# Side-chain substitutions in a minibinder against a copper amine oxidase N-terminal domain

A binder at this site had to cover exposed nonpolar side chains on strands and loops while accommodating the arginines and backbone polar groups beside them. The target was the copper amine oxidase N-terminal domain-containing protein of Candidatus Cryosericum hinesii, possibly a single domain of it, and the binder was a 64-residue helical protein. All structures and effects on binding were a model's estimates, presumably reasonable but never measured.

Target sequence: MVLQIGNSKFTVNGASTTLDSPPVIKNGRTLVPIRAIIEALGGTVGWDGTARKATVTLGSTTIELWIGKNAAKVNGVSKPIDSTNAKVVPEIINGRTMLPLRFVSENLGCSVVWAAATKTITITYQP

Starting binder sequence: QNYYTKKERQQNALMAAIFADVAFYYRDKGDKEDSRVLFEGALMYSRRAGAKRFVREIEEILAR

The two are predicted to dock like this:
Amino acid sequence: MVLQIGNSKFTVNGASTTLDSPPVIKNGRTLVPIRAIIEALGGTVGWDGTARKATVTLGSTTIELWIGKNAAKVNGVSKPIDSTNAKVVPEIINGRTMLPLRFVSENLGCSVVWAAATKTITITYQP
Amino acid sequence: QNYYTKKERQQNALMAAIFADVAFYYRDKGDKEDSRVLFEGALMYSRRAGAKRFVREIEEILAR
Repeated sequence: MVLQIGNSKFTVNGASTTLDSPPVIKNGRTLVPIRAIIEALGGTVGWDGTARKATVTLGSTTIELWIGKNAAKVNGVSKPIDSTNAKVVPEIINGRTMLPLRFVSENLGCSVVWAAATKTITITYQP
Repeated sequence: QNYYTKKERQQNALMAAIFADVAFYYRDKGDKEDSRVLFEGALMYSRRAGAKRFVREIEEILAR
């Protein structure tokens, strides 16, 4: 997935990807509705309303997140959502589970590269 | 026509989110120049998306 400033076109695995809810800035981080991104990468998102837990599965990686909790389990191992800001937690906004984009991308085997010379962000899933 | 307009706004919202996320990363690392360029990109896409609250928040960050 390649994004360039000024270019309105991008693809994920040869298909267009959209957000059906706007992103939110909170605690100096960007939160996004994750289902569309995860499904575009070929993964699944499950929800347990009793536990208020989202389960993200992509490839061999399973991430469990709890609304309002600043820690998650990545393949059963506890990890902070944001190691430098404990206030960053998963939230429900307008009926969507919202997560920090960086936590999701870093723990699903994605590389995120910024090239200042071309003003381009490249996001690559490397299972 | 409404499908393409709605879809274009949703695509711009994703672009805005990604550029803002990377901008925060560079800001946290102290790279103010790359962070500013990235926030400016996020601002452009958030305006195209009609994400008015997101636009205001980025404008406040860039005004610093």

Substitutions were made only in the binder. Each design was compared with the parent sequence, the best obtained up to that point.

Design 1. Y25E, Y45H and F54M together were predicted to bind on a level with the parent sequence, which was retained. On helix 1, E25 still lay against target R102. On helix 2, H45 kept a hydrogen bond to the backbone of target G6 but lost those to Q4 and N7. On helix 3, M54 touched target P23 and I25 but no longer V24.

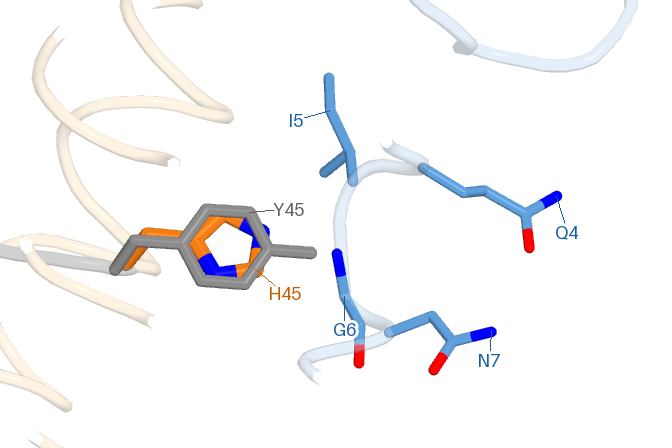
Y45H near target Q4, I5, G6 and N7, with the old side chain gray, the new one orange and target residues blue. Here and below, any dashes link polar atoms that lie close in one sampled model; the discussion ignores those that don't recur across predictions.

Design 2. The Q11H, L14F and Y25R variant, altered along helix 1, was probably a stronger binder and became the parent sequence. H11 added a hydrogen bond to the target T17 backbone, and F14 gained target T18 while leaving F10. R25 approached the like-charged target R102 but also reached V112, hydrogen-bonded to S105 and formed a salt bridge with E106. Binder D28 replaced D21 as the salt-bridge partner of target R102.

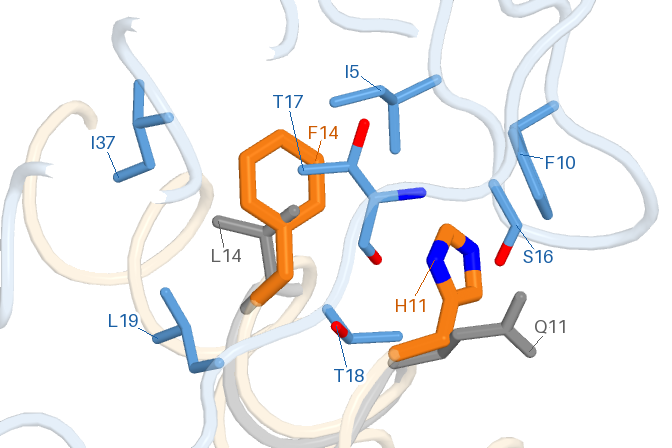
L14F and Q11H near target F10, T17, T18, L19 and I37.

Design 3. After A17E, A20L and L38F, the binder showed a large loss in predicted affinity, and the design was dropped. No reliable complex was obtained. In the parent sequence, A17 rested on target P23, A20 grazed T30, and L38 lay against W114 and I121. All three replacements were larger, so crowding was plausible, though none could be singled out.

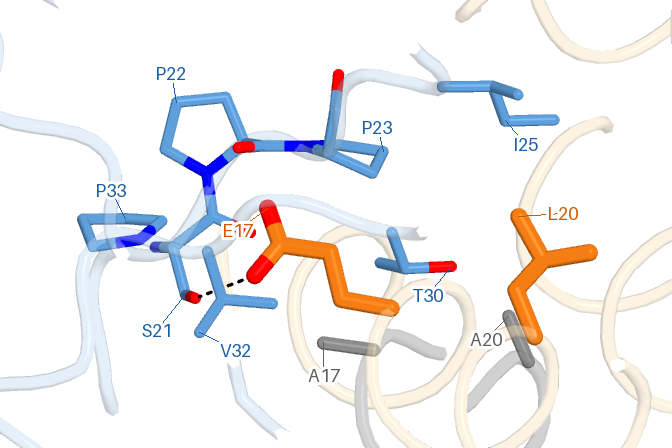
A17E and A20L near target P23, I25, T30 and V32.

Design 4. When F19K and Y26M were introduced on helix 1, the modelled complex was tighter, and both were carried forward. F19 had contacted target I5, W114 and I121, whereas K19 only brushed I5 and I121. M26 stayed against target W114, which gained a contact with binder V22 and a hydrogen bond with binder D34. Removing aromatic bulk may have let the binder settle around this tryptophan.

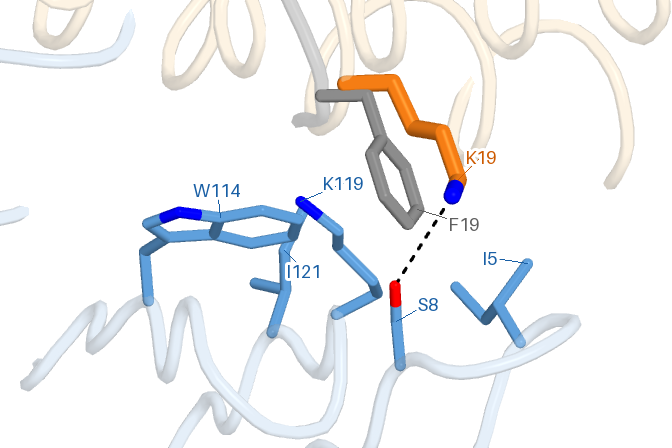
F19K near target I5, W114, K119 and I121.

Design 5. Relative to the parent sequence, A17L, I18Y and E57K gave a far poorer predicted binder and were discarded. The binder could not be placed with confidence. I18 had fitted among target L101, I121 and I123, and E57 had hydrogen-bonded to the target I25 backbone. Overfilling at 17 or 18, or the charge reversal at 57, could have been responsible.

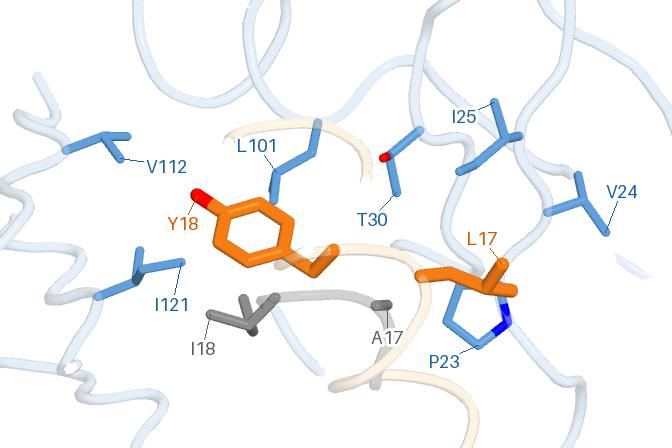
I18Y and A17L near target P23, L101 and I121.

Design 6. There was reason to expect that Y45D weakened binding, and it was not kept. Y45 by then only skimmed target G6, and D45 made no persistent contact. The hydrogen bond from binder H11 to target T17 and the contact of binder M15 with target I5 also disappeared. Aspartate, a poor helix former, may have unsettled helix 2.

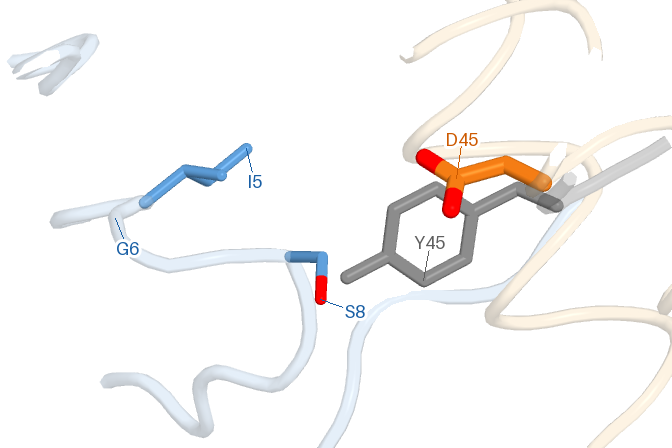
Y45D near target I5, G6 and S8.

Design 7. The reversion R25Y was placed below the parent sequence in predicted binding, so arginine stayed. Tyrosine still met target R102 but lost V112 and the hydrogen bond to S105, and the salt bridge from binder D28 to target R102 vanished. This single substitution suggested that arginine's reach and hydrogen bonding outweighed the nearby like charge.

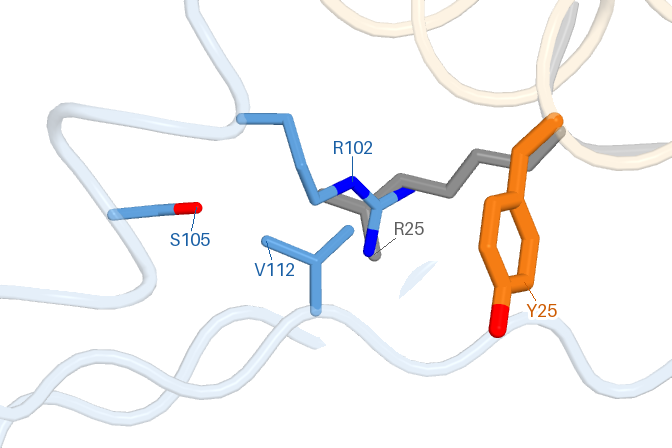
R25Y near target R102, S105 and V112.

Design 8. Versus the parent sequence, the H11Q and F14L variant was probably the weaker binder and was set aside. Q11 hydrogen-bonded to target S16 instead of T17, and L14 exchanged target T18 for F10. The histidine and phenylalanine apparently suited this target loop better as a pair, but their contributions were not separated.

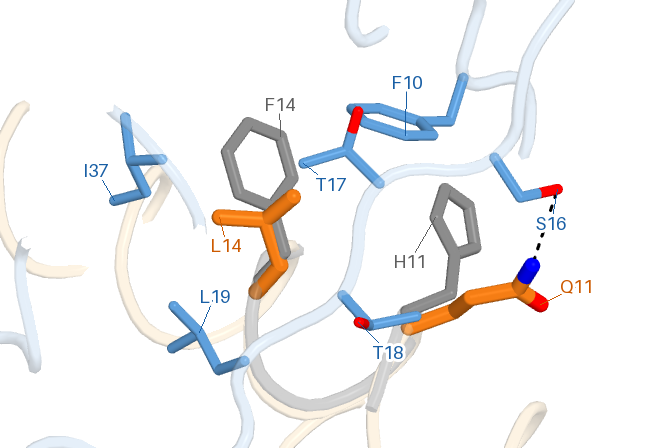
F14L and H11Q near target F10, S16, T17, T18 and L19.

Design 9. After Q10F and L38M, predicted affinity fell sharply, and neither was retained. The model found no dependable binding arrangement. Binder Q10 had lain along target T18 and L19, with a backbone-to-backbone hydrogen bond to L19, while binder L38 had covered target W114 and I121. Disturbing either end of the interface might have sufficed.

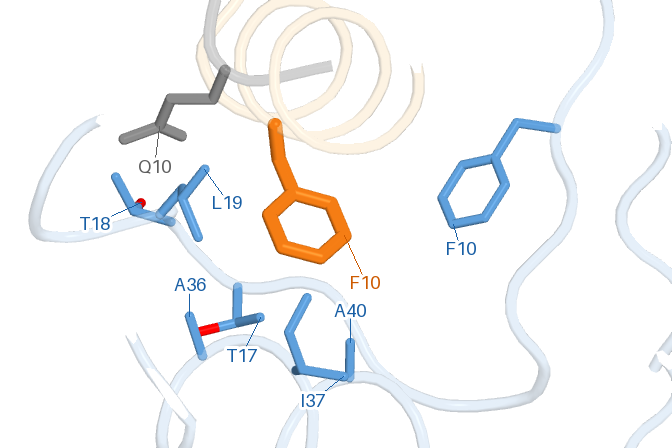
Q10F near target T17, T18, L19 and I37.

Design 10. With R27E on helix 1, the complex was computed to be tighter, and this became the parent sequence. Neither side chain touched the target consistently, so contacts did not explain the gain. A longer-range electrostatic benefit near target R29 and R102 was conceivable.

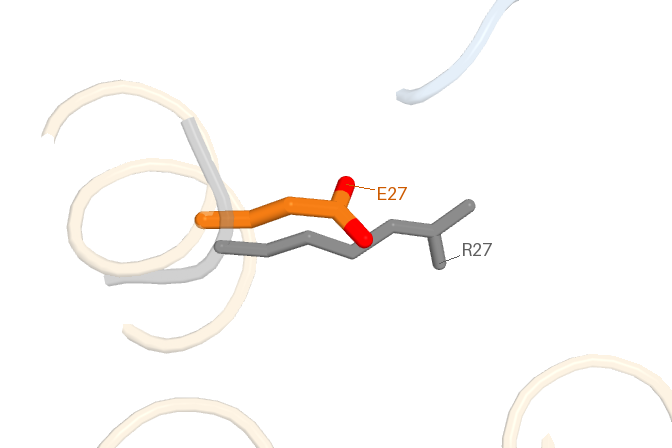
R27E, with no target residue close enough to be drawn.

Design 11. Y3H gave an equivalent predicted binder, and the parent sequence stood. Position 3 lay in the binder's N-terminal loop, where neither ring made a lasting contact with the target.

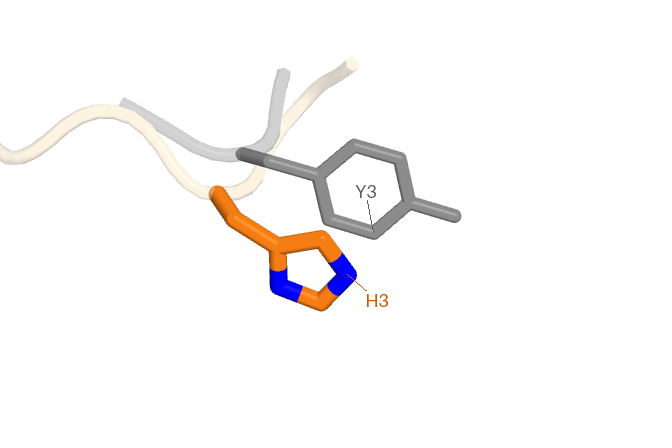
Y3H, with no target residue within drawing range.

Design 12. A20T, S46A and I61T together were expected to strengthen binding, and all were carried forward. On helix 1, T20 turned a marginal contact with target T30 into a hydrogen bond. Position 46 remained away from the target, and position 61 still only grazed target I25. The new bond was the most visible explanation, although alanine might also have stabilized helix 2.

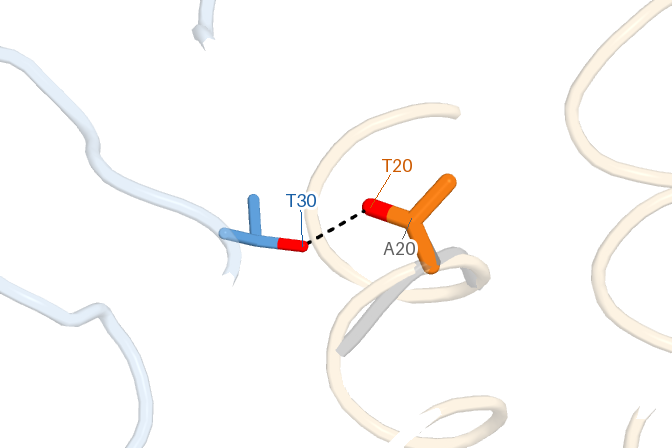
A20T beside target T30.

Design 13. Prediction placed Y45A level with the parent sequence, which kept its tyrosine. Neither residue held a stable contact with the target. The ring thus appeared dispensable by this stage, suggesting that design 6 had suffered from adding aspartate rather than from losing tyrosine.

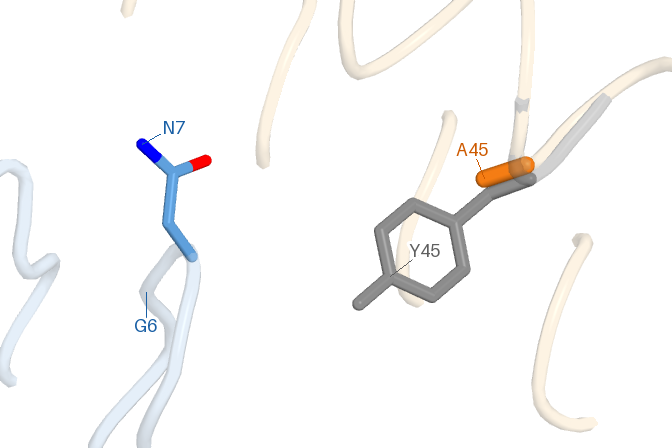
Y45A near target G6 and N7.

Design 14. The A13D, D28F and F54W variant was probably a much weaker binder and was rejected. It yielded no trustworthy complex. The substitutions put a charge where A13 had met target L19, removed the D28 salt bridges to target R29 and R102, and enlarged the ring lying on target P23, V24 and I25. Any of these could have been costly.

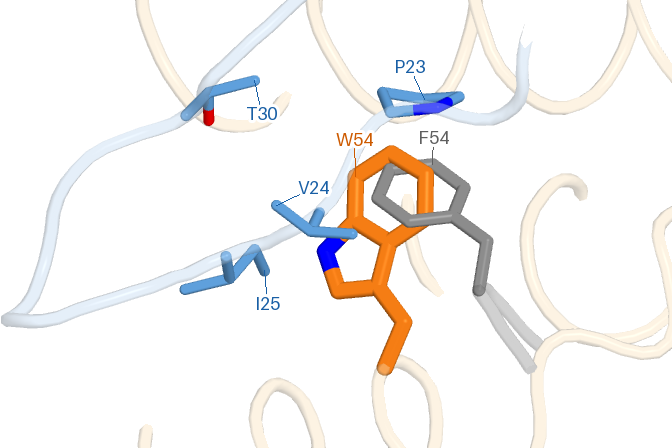
F54W near target P23, V24, I25 and T30.

Design 15. H11Q and R25V brought a large predicted loss of affinity and were dropped. Q11 again bonded to target S16 rather than the T17 backbone. The short V25 scarcely reached target R102 and lost S105 and V112. This agreed with design 7 in favoring arginine, although Q11 may have shared the cost.

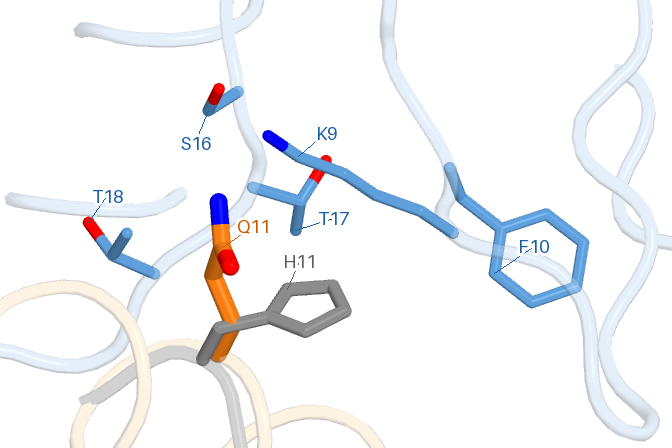
H11Q near target F10, S16, T17 and T18.

Design 16. When M15R, I18V and E57M were introduced, the modelled complex was about as tight as before, and the parent sequence remained. R15 traded contact with target I5 for a hydrogen bond to the S8 backbone. V18 preserved the contacts with target I5, L101, I121 and I123. M57 lost the bond to the target I25 backbone but lay against V24 and I25. Gains and losses may have cancelled.

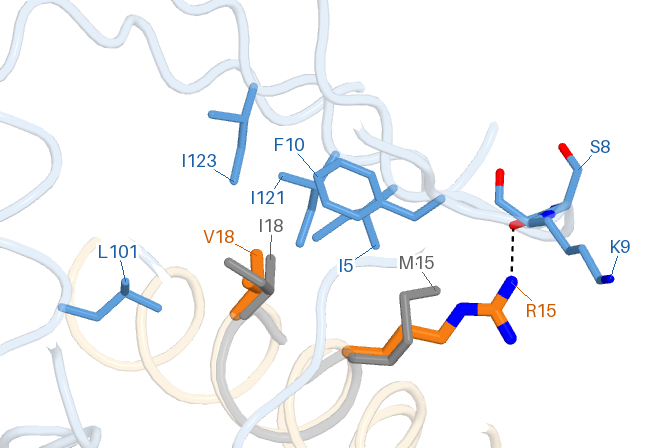
I18V and M15R near target I5, S8, L101, I121 and I123.

Design 17. Relative to the parent sequence, K19L and F54I made a far poorer predicted binder and were not kept. L19 sat more firmly against target I5 and I121, and I54 retained target P23, V24 and I25. However, binder A13, M15 and I18 lost target L19, I5 and L101, respectively. Helix 1 may have shifted, but which substitution was responsible remained unresolved.

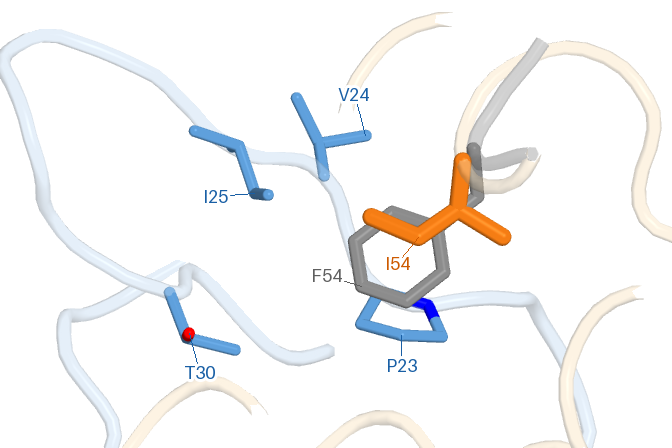
F54I near target P23, V24, I25 and T30.

Design 12 was the best overall, carrying Q11H, L14F, F19K, A20T, Y25R, Y26M, R27E, S46A and I61T. It was predicted to bind far better than the starting sequence, with a confidently modelled interface.

Final binder sequence: QNYYTKKERQHNAFMAAIKTDVAFRMEDKGDKEDSRVLFEGALMYARRAGAKRFVREIEETLAR

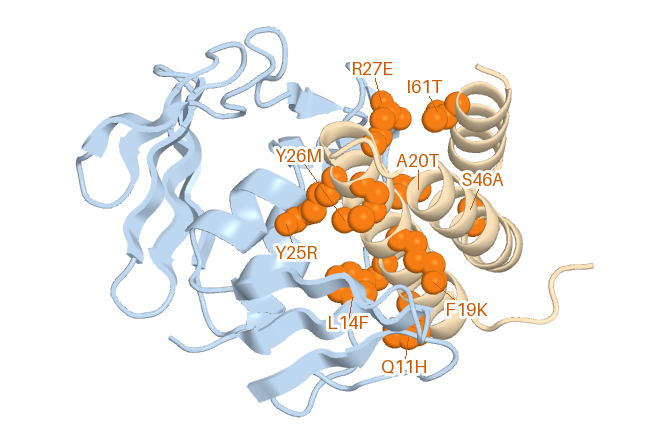
The final complex, with the target pale blue, the binder pale orange and side chains that differ from the start as orange spheres.

The predictions favored an interface carried mainly by helix 1. Its nonpolar core paired binder F14 with target L3 and T17 to L19, small A13 and A17 with target L19 and P23, and a branched aliphatic residue at 18 with target I5, L101, I121 and I123. Binder V22, M26 and L38 covered target W114, while F24 and F54 flanked target I25. The favored polar partners were binder Q10 and H11 for the backbone of target L19 and T17, T20 for target T30, R25 for target S105, D34 for target W114, and D21 and D28 near target R102, with D28 also bridging to R29. Lysine at 19 and glutamate at 27 belonged to the favored designs despite little or no contact.

The predictions argued against tyrosine at 25 and aspartate at 45, each tested alone. Less certainly, because they were tested only in combination, they disfavored larger residues at 17 and 18, leucine at 19 or 20, valine at 25, and replacement of Q10, A13, D28 or L38.